# Mutating a minibinder against a Pelagicoccus response regulator

The target was a response regulator, or possibly one domain of it, from an unclassified Pelagicoccus.

Target sequence: MERLNGNRDGEKDTMLEEKSKGRRVLLVEDDKNQRRMCSIAFKLKFPQHEMKAAGTAREALEIAREFRPNVILVDFGLPDMDGCELCGCLRGEAGLSDSIVISLSGRGEPADFRRSENAGFTRHMVKPPDLDLLESWFHD

Starting binder: SIEEEFDAFKKLLKQVAGDEELSDEFLDNNFDNVIQLFESVLKKPIDPEDIEKLRERLRKAIREKRERNQ

The two are predicted to dock like this:
């Protein structure tokens, strides 16, 4: 009976809107095929979230100023800048100091995890990104 | 069949890609990622023997398209 239209419908719409309110994710990856594949997979699995991708650190900083990502995936090896250096640049942007910044490597070597920790990344992930794991971190 | 499910999955990927036709060549070049995503959608792992069948199915489609376009 209380499932009738009135306040219940309005309250329900508000809650669904808040629950579906998406995160803004920026992927920084120089391989065009990896960017495209990850973007398609992310859009398929999490249509409530938005992903943009950059092929260089310069492009990533330009996108970040307008897009204001909550979550940033950064490959260590970028053509124009060390990913650790980009992490510092992203942290320096106003409003991005609290962003989740995740490093990506091709291998899961202990050295990669230490490099990530020392550079101030929030977390480290081995490529290809595990999208379920990524999404589980959005509530940190 | 797993082949029919894969064909439906490819159709879904092409819809999500939107702006550009997602080619079978692109899928073959990224096959490990495509299979991982497919397993995620199915919520179960795919038998290695079936994975091999799916890749051959994909490569057959690529060859047939090339023969038509020669």
């Amino acid at each position: 009976m209380e499932r009738l239209n009135g306040n219940r419908d309005g309250e329900k719409d508000t809650m669904l809107e808040e629950k579906s309110k998406g995160r803004r994710v920026l992927l920084v990856e120089d391989d065009k095929n990896q960017r495209r594949m990850c973007s398609i997979a992310f859009k398929l699995k999490f249509p409530q979230h938005e992903m943009k991708a950059a092929g260089t650190a310069r492009e990533a900083l330009e996108i970040a100023r307008e897009f204001r990502p909550n979550v940033i995936l950064v490959d260590f090896g970028l053509p124009d800048m060390d990913g650790c250096e980009l992490c510092g640049c992203l942290r320096g942007e106003a409003g991005l100091s609290d962003s989740i910044v995740i490093s990506l490597s091709g291998r899961g070597e202990p050295a990669d995890f230490r490099r990530s920790e020392n550079a101030g990344f929030t977390r480290h992930m081995v490529k290809p990104p595990d999208l379920d794991l990524l999404e589980s971190w959005f509530h940190d | 069949s797993i082949e029919e499910e894969f064909d439906a999955f490819k159709k879904l990927l092409k819809q999500v890609a939107g702006d550009e036709e997602l080619s079978d060549e692109f899928l073959d070049n990224n096959f490990d990622n495509v299979i991982q995503l497919f397993e995620s959608v199915l919520k179960k792992p795919i038998d290695p023997e079936d994975i091999e069948k799916l890749r051959e199915r994909l490569r057959k489609a690529i060859r047939e398209k090339r023969e038509r376009n020669q």

All the structures and binding effects here were predicted rather than measured, and they may be mistaken.

1. In the L13M/F26L design, predicted recognition of the target was far poorer than at the start. Phe26, on the binder's second helix, had rested against the target's Asn33, Arg36 and Met37, while Leu13, on its first, had only grazed target Ile40 and Leu44. The mutant could not be placed reliably. Leucine may have covered too little of the surface under the ring, though the two mutations were not separated.

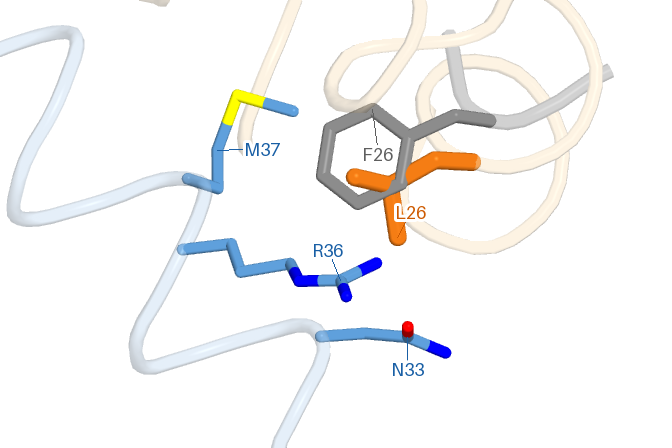
F26L is shown beside target Asn33, Arg36 and Met37, with the old side chain gray, the new one orange and the target's residues blue. Here and below, any dashes link polar atoms that lie close in one sampled model; the description keeps to bonds found in a majority of the models.

2. With E21S/L22A in place, the binder was predicted to fall far short of the best design so far, still the starting one. In the binder's loop, Leu22 had leaned on target Ile40, and Glu21 had brushed target Arg36. No dependable complex emerged, perhaps because a hydrophobic contact and a negative charge near the arginine were removed together.

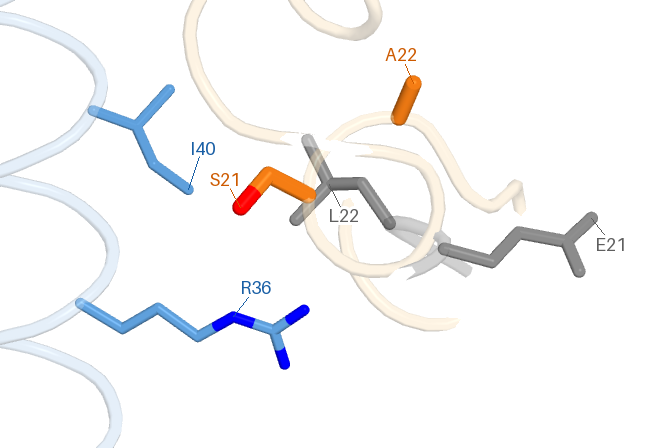
E21S/L22A is laid onto the earlier design's pose, near target Arg36 and Ile40.

3. The computed outcome for A17L/F26R, against the best design so far, was a large loss. Binder Ala17 had sat against target Ile40, where leucine may have been too bulky. Arginine in place of binder Phe26 would also have brought a positive charge near target Arg36. Without a trustworthy pose, both explanations remained inferences.

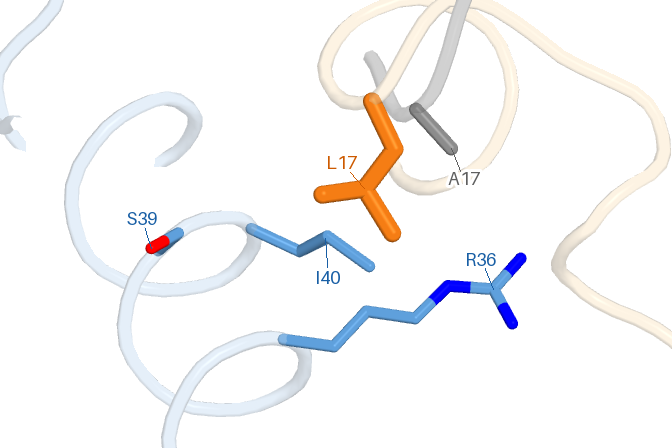
A17L is overlaid on the earlier pose, with target Arg36, Ser39 and Ile40.

4. A17V/V41A sharply weakened predicted binding. The binder's Ala17 had met target Ile40, and its Val41 had scarcely reached target Leu44. The mutant found no convincing position. Valine branches close to the backbone and suits a helix less well than alanine, which may have mattered at position 17.

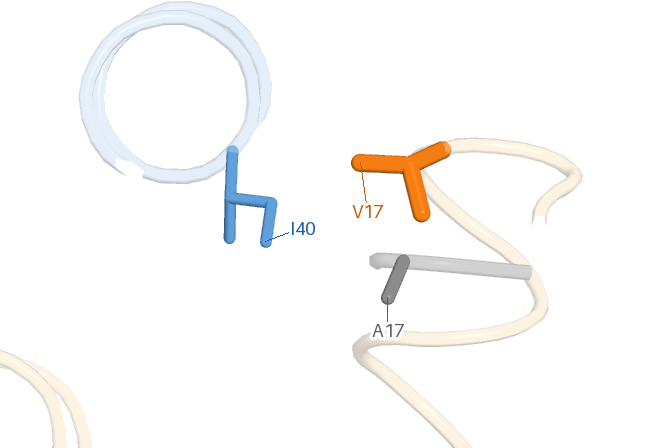
A17V appears next to target Ile40.

5. In the V16F/A17S design, modelled recognition was much poorer than in the best design so far. Binder Val16 had nestled against target Lys43 and Leu44, and binder Ala17 against Ile40. A large ring and a polar hydroxyl plausibly fitted this mostly nonpolar patch badly, but the new contacts were too uncertain to read.

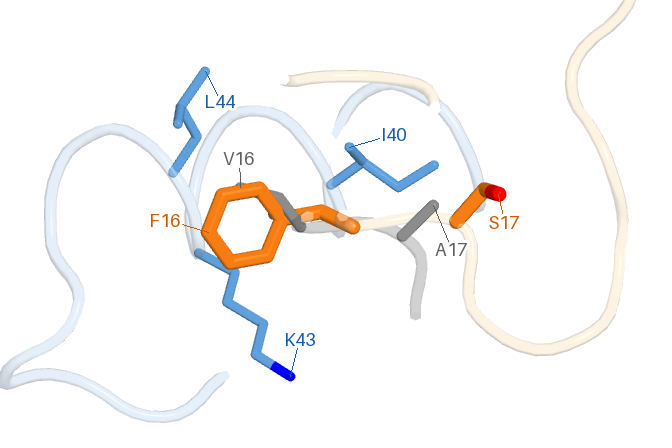
V16F/A17S is drawn with target Ile40, Lys43 and Leu44.

6. Carrying E20Y/F26Q, the binder was expected to underperform the best design so far by a wide margin. Target Arg36 had formed a salt bridge with binder Glu20 and lain against binder Phe26. The mutations took away both the charge and the ring at those respective positions, which could explain why no reliable pose was found.

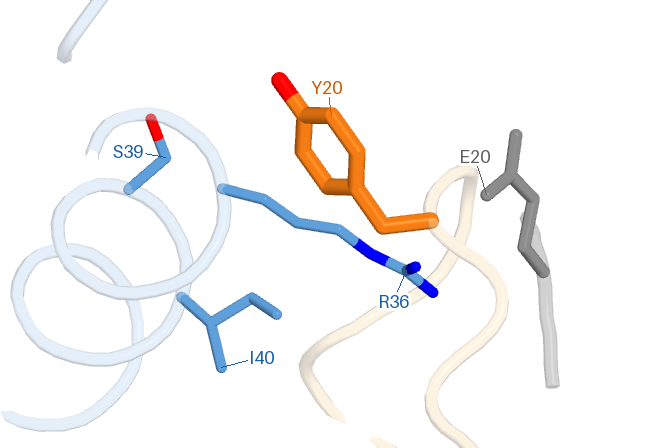
E20Y is superimposed on the earlier pose, beside target Arg36, Ser39 and Ile40.

7. For V16A/S40P, the predicted result was a loss relative to the best design so far. Binder Ala16 only skimmed target Ile40 and Lys43, and Pro40 lacked the serine's hydrogen bond to target Lys45. The binder's Phe9 replaced its Leu12 against target Leu44, and its Asn33 left target Pro128. Proline may also have strained the second helix, so the loss could not be pinned on alanine.

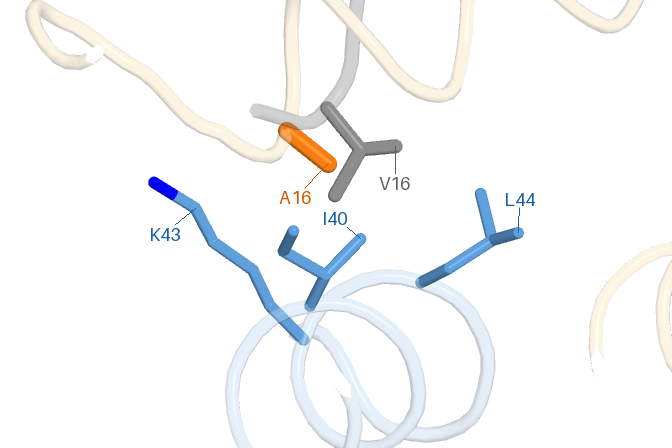
V16A is seen with target Ile40, Lys43 and Leu44.

8. L12I/F26Y greatly weakened computed binding. Binder Leu12 had contacted target Leu44, and binder Phe26 had covered target Asn33, Arg36 and Met37. Both mutations were conservative, yet no credible complex remained. The old contacts did not readily explain so large an effect.

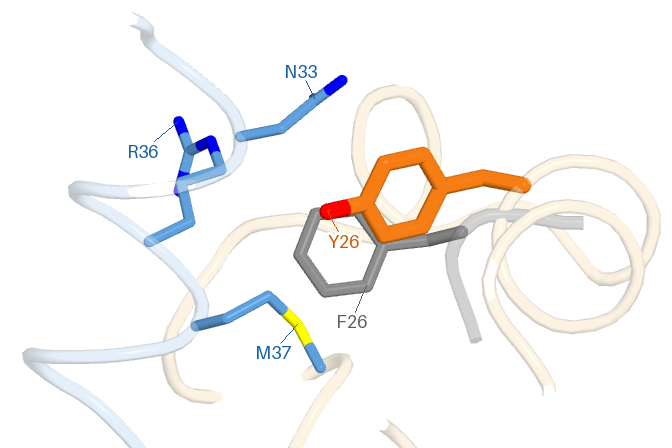
F26Y is shown among target Asn33, Arg36 and Met37.

9. In the N30P/Q36M design, predicted recognition fell far below that of the best design so far. Binder Asn30 had lain against target Met37, while binder Gln36 had just reached target Pro128. The mutant's placement was unresolved. Proline cannot donate a backbone hydrogen bond and may have disturbed the second helix.

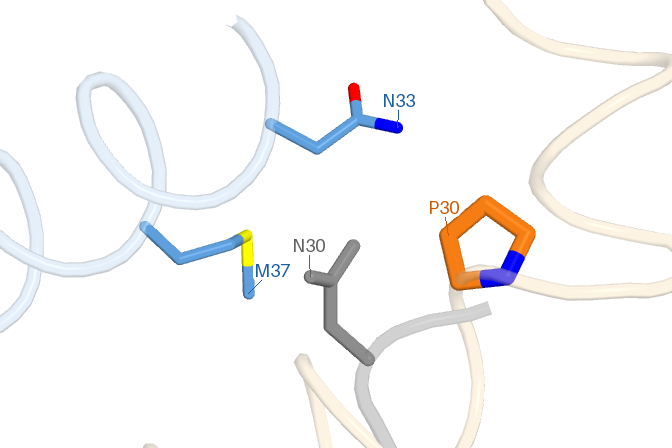
N30P appears with target Asn33 and Met37.

10. With Q36F/L37Y in place, the binder was predicted to outperform the best design so far. Binder Phe36 lay against target Pro128 and Pro129, where glutamine had made only a glancing contact. Binder Leu37 had met target Ala41, Leu44 and Lys45, whereas tyrosine kept Ala41 and reached Met37, Cys38, Pro128 and Leu131. Aromatic rings pair well with proline and methionine, so either mutation or both may have helped. The pose also shifted: binder Leu12 and Gln15 settled on target Ile40, and binder Val16 moved from target Lys43 and Leu44 to target Asn33. Both mutations were carried forward.

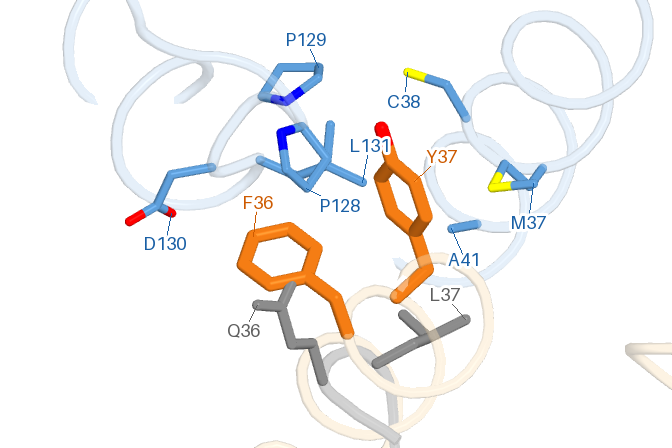
Q36F/L37Y is drawn with target Met37, Cys38, Ala41, Pro128, Pro129, Asp130 and Leu131.

11. The modelled outcome for V16A/F26W, compared with this new best design, was a heavy loss. Binder Val16 had touched target Asn33 and Met37 and made a backbone hydrogen bond to Arg36; alanine kept only Met37. Binder Trp26 pressed against target Asn33 and hydrogen-bonded to it, where phenylalanine had made little contact in this pose. The added bond evidently did not secure a better fit overall.

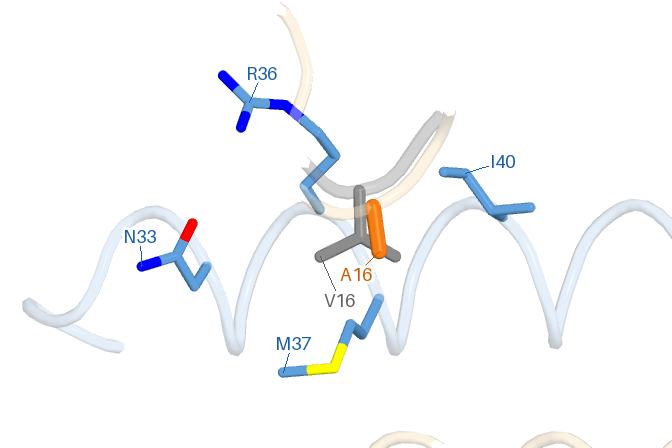
V16A is shown near target Asn33, Arg36, Met37 and Ile40.

12. V16A/N30L was predicted to weaken binding severely. The binder's Val16 and Asn30 had both rested on the target's Asn33 and Met37. Altering the two together may have undone that shared packing, although there was no reliable structure to confirm it.

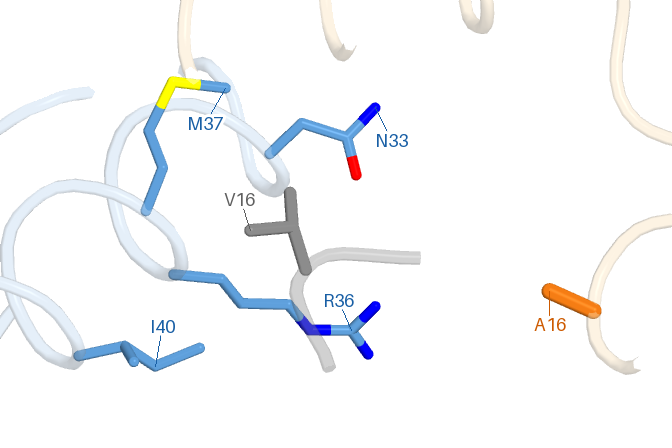
V16A is laid onto the earlier pose, with target Asn33, Arg36, Met37 and Ile40.

13. In the A17D/S40V design, computed recognition was far worse than in the best design so far. Binder Ala17 had made a backbone hydrogen bond to target Arg36, and binder Ser40 had held target Lys45 through both backbone and side chain. No clear pose survived. Valine lacked the serine's hydroxyl, and aspartate may have been hard to accommodate despite the nearby arginine.

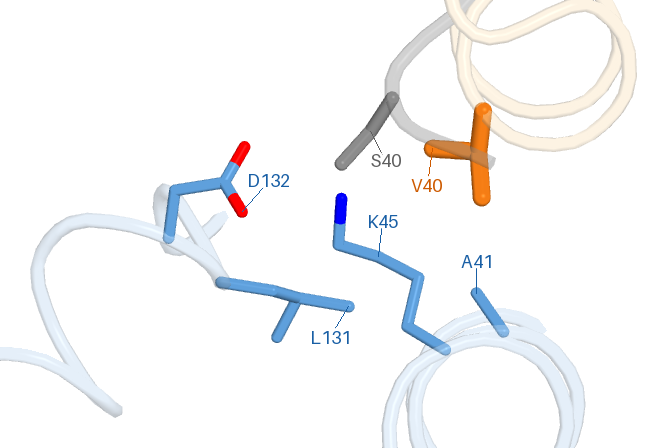
S40V is overlaid on the earlier pose, near target Ala41, Lys45, Leu131 and Asp132.

14. With A17N/S40A, the binder was expected to underperform the best design so far. Binder Asn17 only brushed target Arg36, without the earlier backbone bond, and binder Ala40 retained just the backbone bond to target Lys45. The binder's first helix traded contacts, gaining them at Phe9, Leu12 and Leu13 and losing them at Gln15 and Val16. The missing hydrogen bonds may have contributed to the loss.

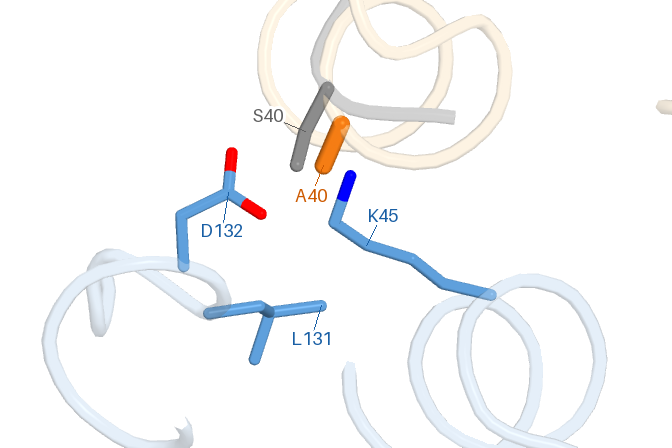
S40A is seen beside target Lys45, Leu131 and Asp132.

15. Against the best design so far, A17P/N30Q came out as a large predicted loss. Binder Ala17 had bonded through the backbone to target Arg36, and binder Asn30 had met target Asn33 and Met37. The mutant could not be positioned with confidence. Proline may have distorted the first helix, or the longer glutamine may have crowded the interface.

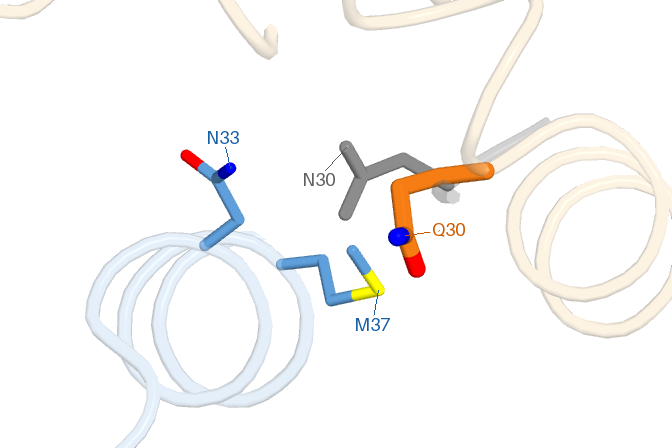
N30Q is superimposed on the earlier pose, with target Asn33 and Met37.

16. V16A/L22V strengthened predicted binding over the best design so far. The pose shifted, and binder Ala16 sat against target Lys43 and Leu44, away from the valine's partners Asn33, Arg36 and Met37. Binder Val22 lightly touched target Ile40, whereas leucine had held no lasting contact. The binder's Phe9 and Leu12 gained target Leu44, and its Leu13 gained Met37. In exchange, its Leu12 and Gln15 left target Ile40, and its Ala17 lost the bond to Arg36. V16A had appeared in losing designs with other partners, so the gain probably depended on Val22 or on the pair reseating the first helix. Both mutations were kept.

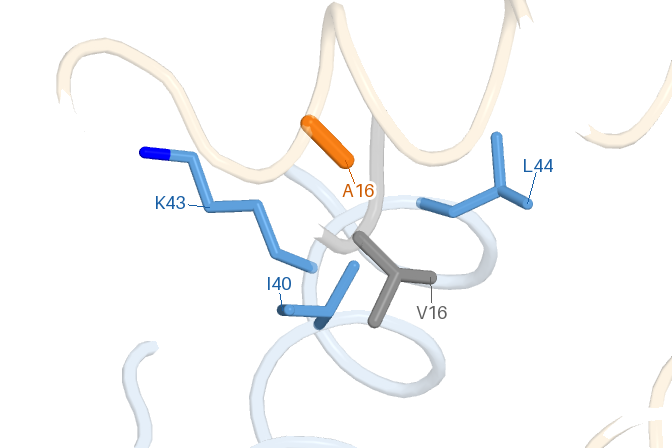
V16A is shown with target Ile40, Lys43 and Leu44, the old binder laid onto the new pose.

17. In the F26W/E64R design, predicted recognition was much poorer than in the best design so far. Binder Phe26 had again spanned target Asn33, Arg36 and Met37, but tryptophan engaged only Asn33, through packing and a hydrogen bond. The binder's Ala16 and Ala17 lost their packing, although its Tyr37 and Val41 gained some. Position 64, on the third helix, had no persistent target contact before or after, making tryptophan the likelier cause.

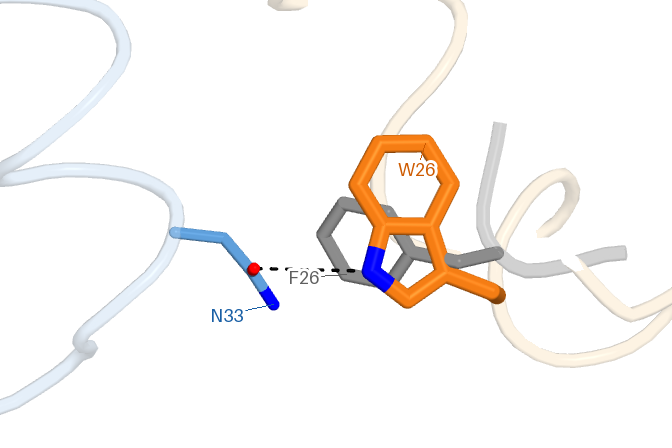
F26W is shown beside target Asn33, the old binder laid onto the new pose.

The best design overall was design 16, which carried V16A/L22V/Q36F/L37Y and was predicted to bind far better than the start, with a confidently modelled interface.

Final sequence: SIEEEFDAFKKLLKQAAGDEEVSDEFLDNNFDNVIFYFESVLKKPIDPEDIEKLRERLRKAIREKRERNQ

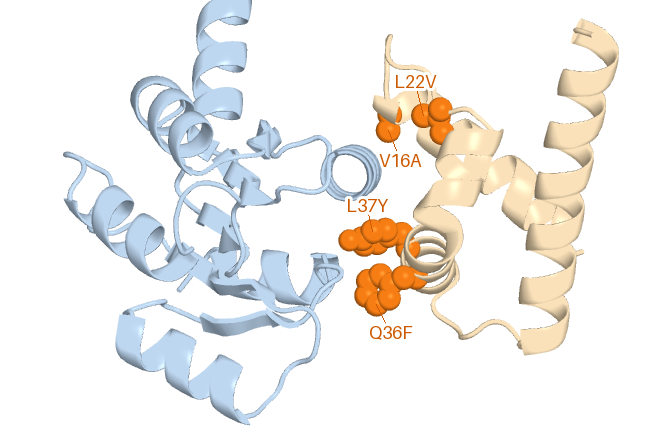
The whole final complex is shown with the target pale blue, the binder pale orange and the side chains that differ from the start as orange spheres.

The predictions favored aromatic side chains at binder positions 36 and 37, tested only as a pair. In the final complex, Phe36 lay on target Pro128 and Asp130, while Tyr37 fitted against target Met37, Ala41 and Leu131 and hydrogen-bonded to the backbone of Pro129. They also favored a nonpolar face on the first helix, with binder Phe9 and Leu12 on target Leu44, and binder Leu13 on target Met37 and Ile40. Small residues completed that face: Ala17 against target Ile40 and, when accompanied by Val22, Ala16 against target Lys43 and Leu44.

The favored binder also kept Phe26 across target Asn33, Arg36 and Met37, along with well-placed polar groups: Glu20 for a salt bridge to target Arg36, Asn30 beside target Asn33, and Ser40 for a hydrogen bond to target Lys45. The predictions disfavored prolines in the interface helices, every larger residue tried at binder position 17, and every replacement tried for Phe26, Asn30 or Ser40. Because the mutations always came in pairs, these warnings rested on recurring patterns and not on isolated effects.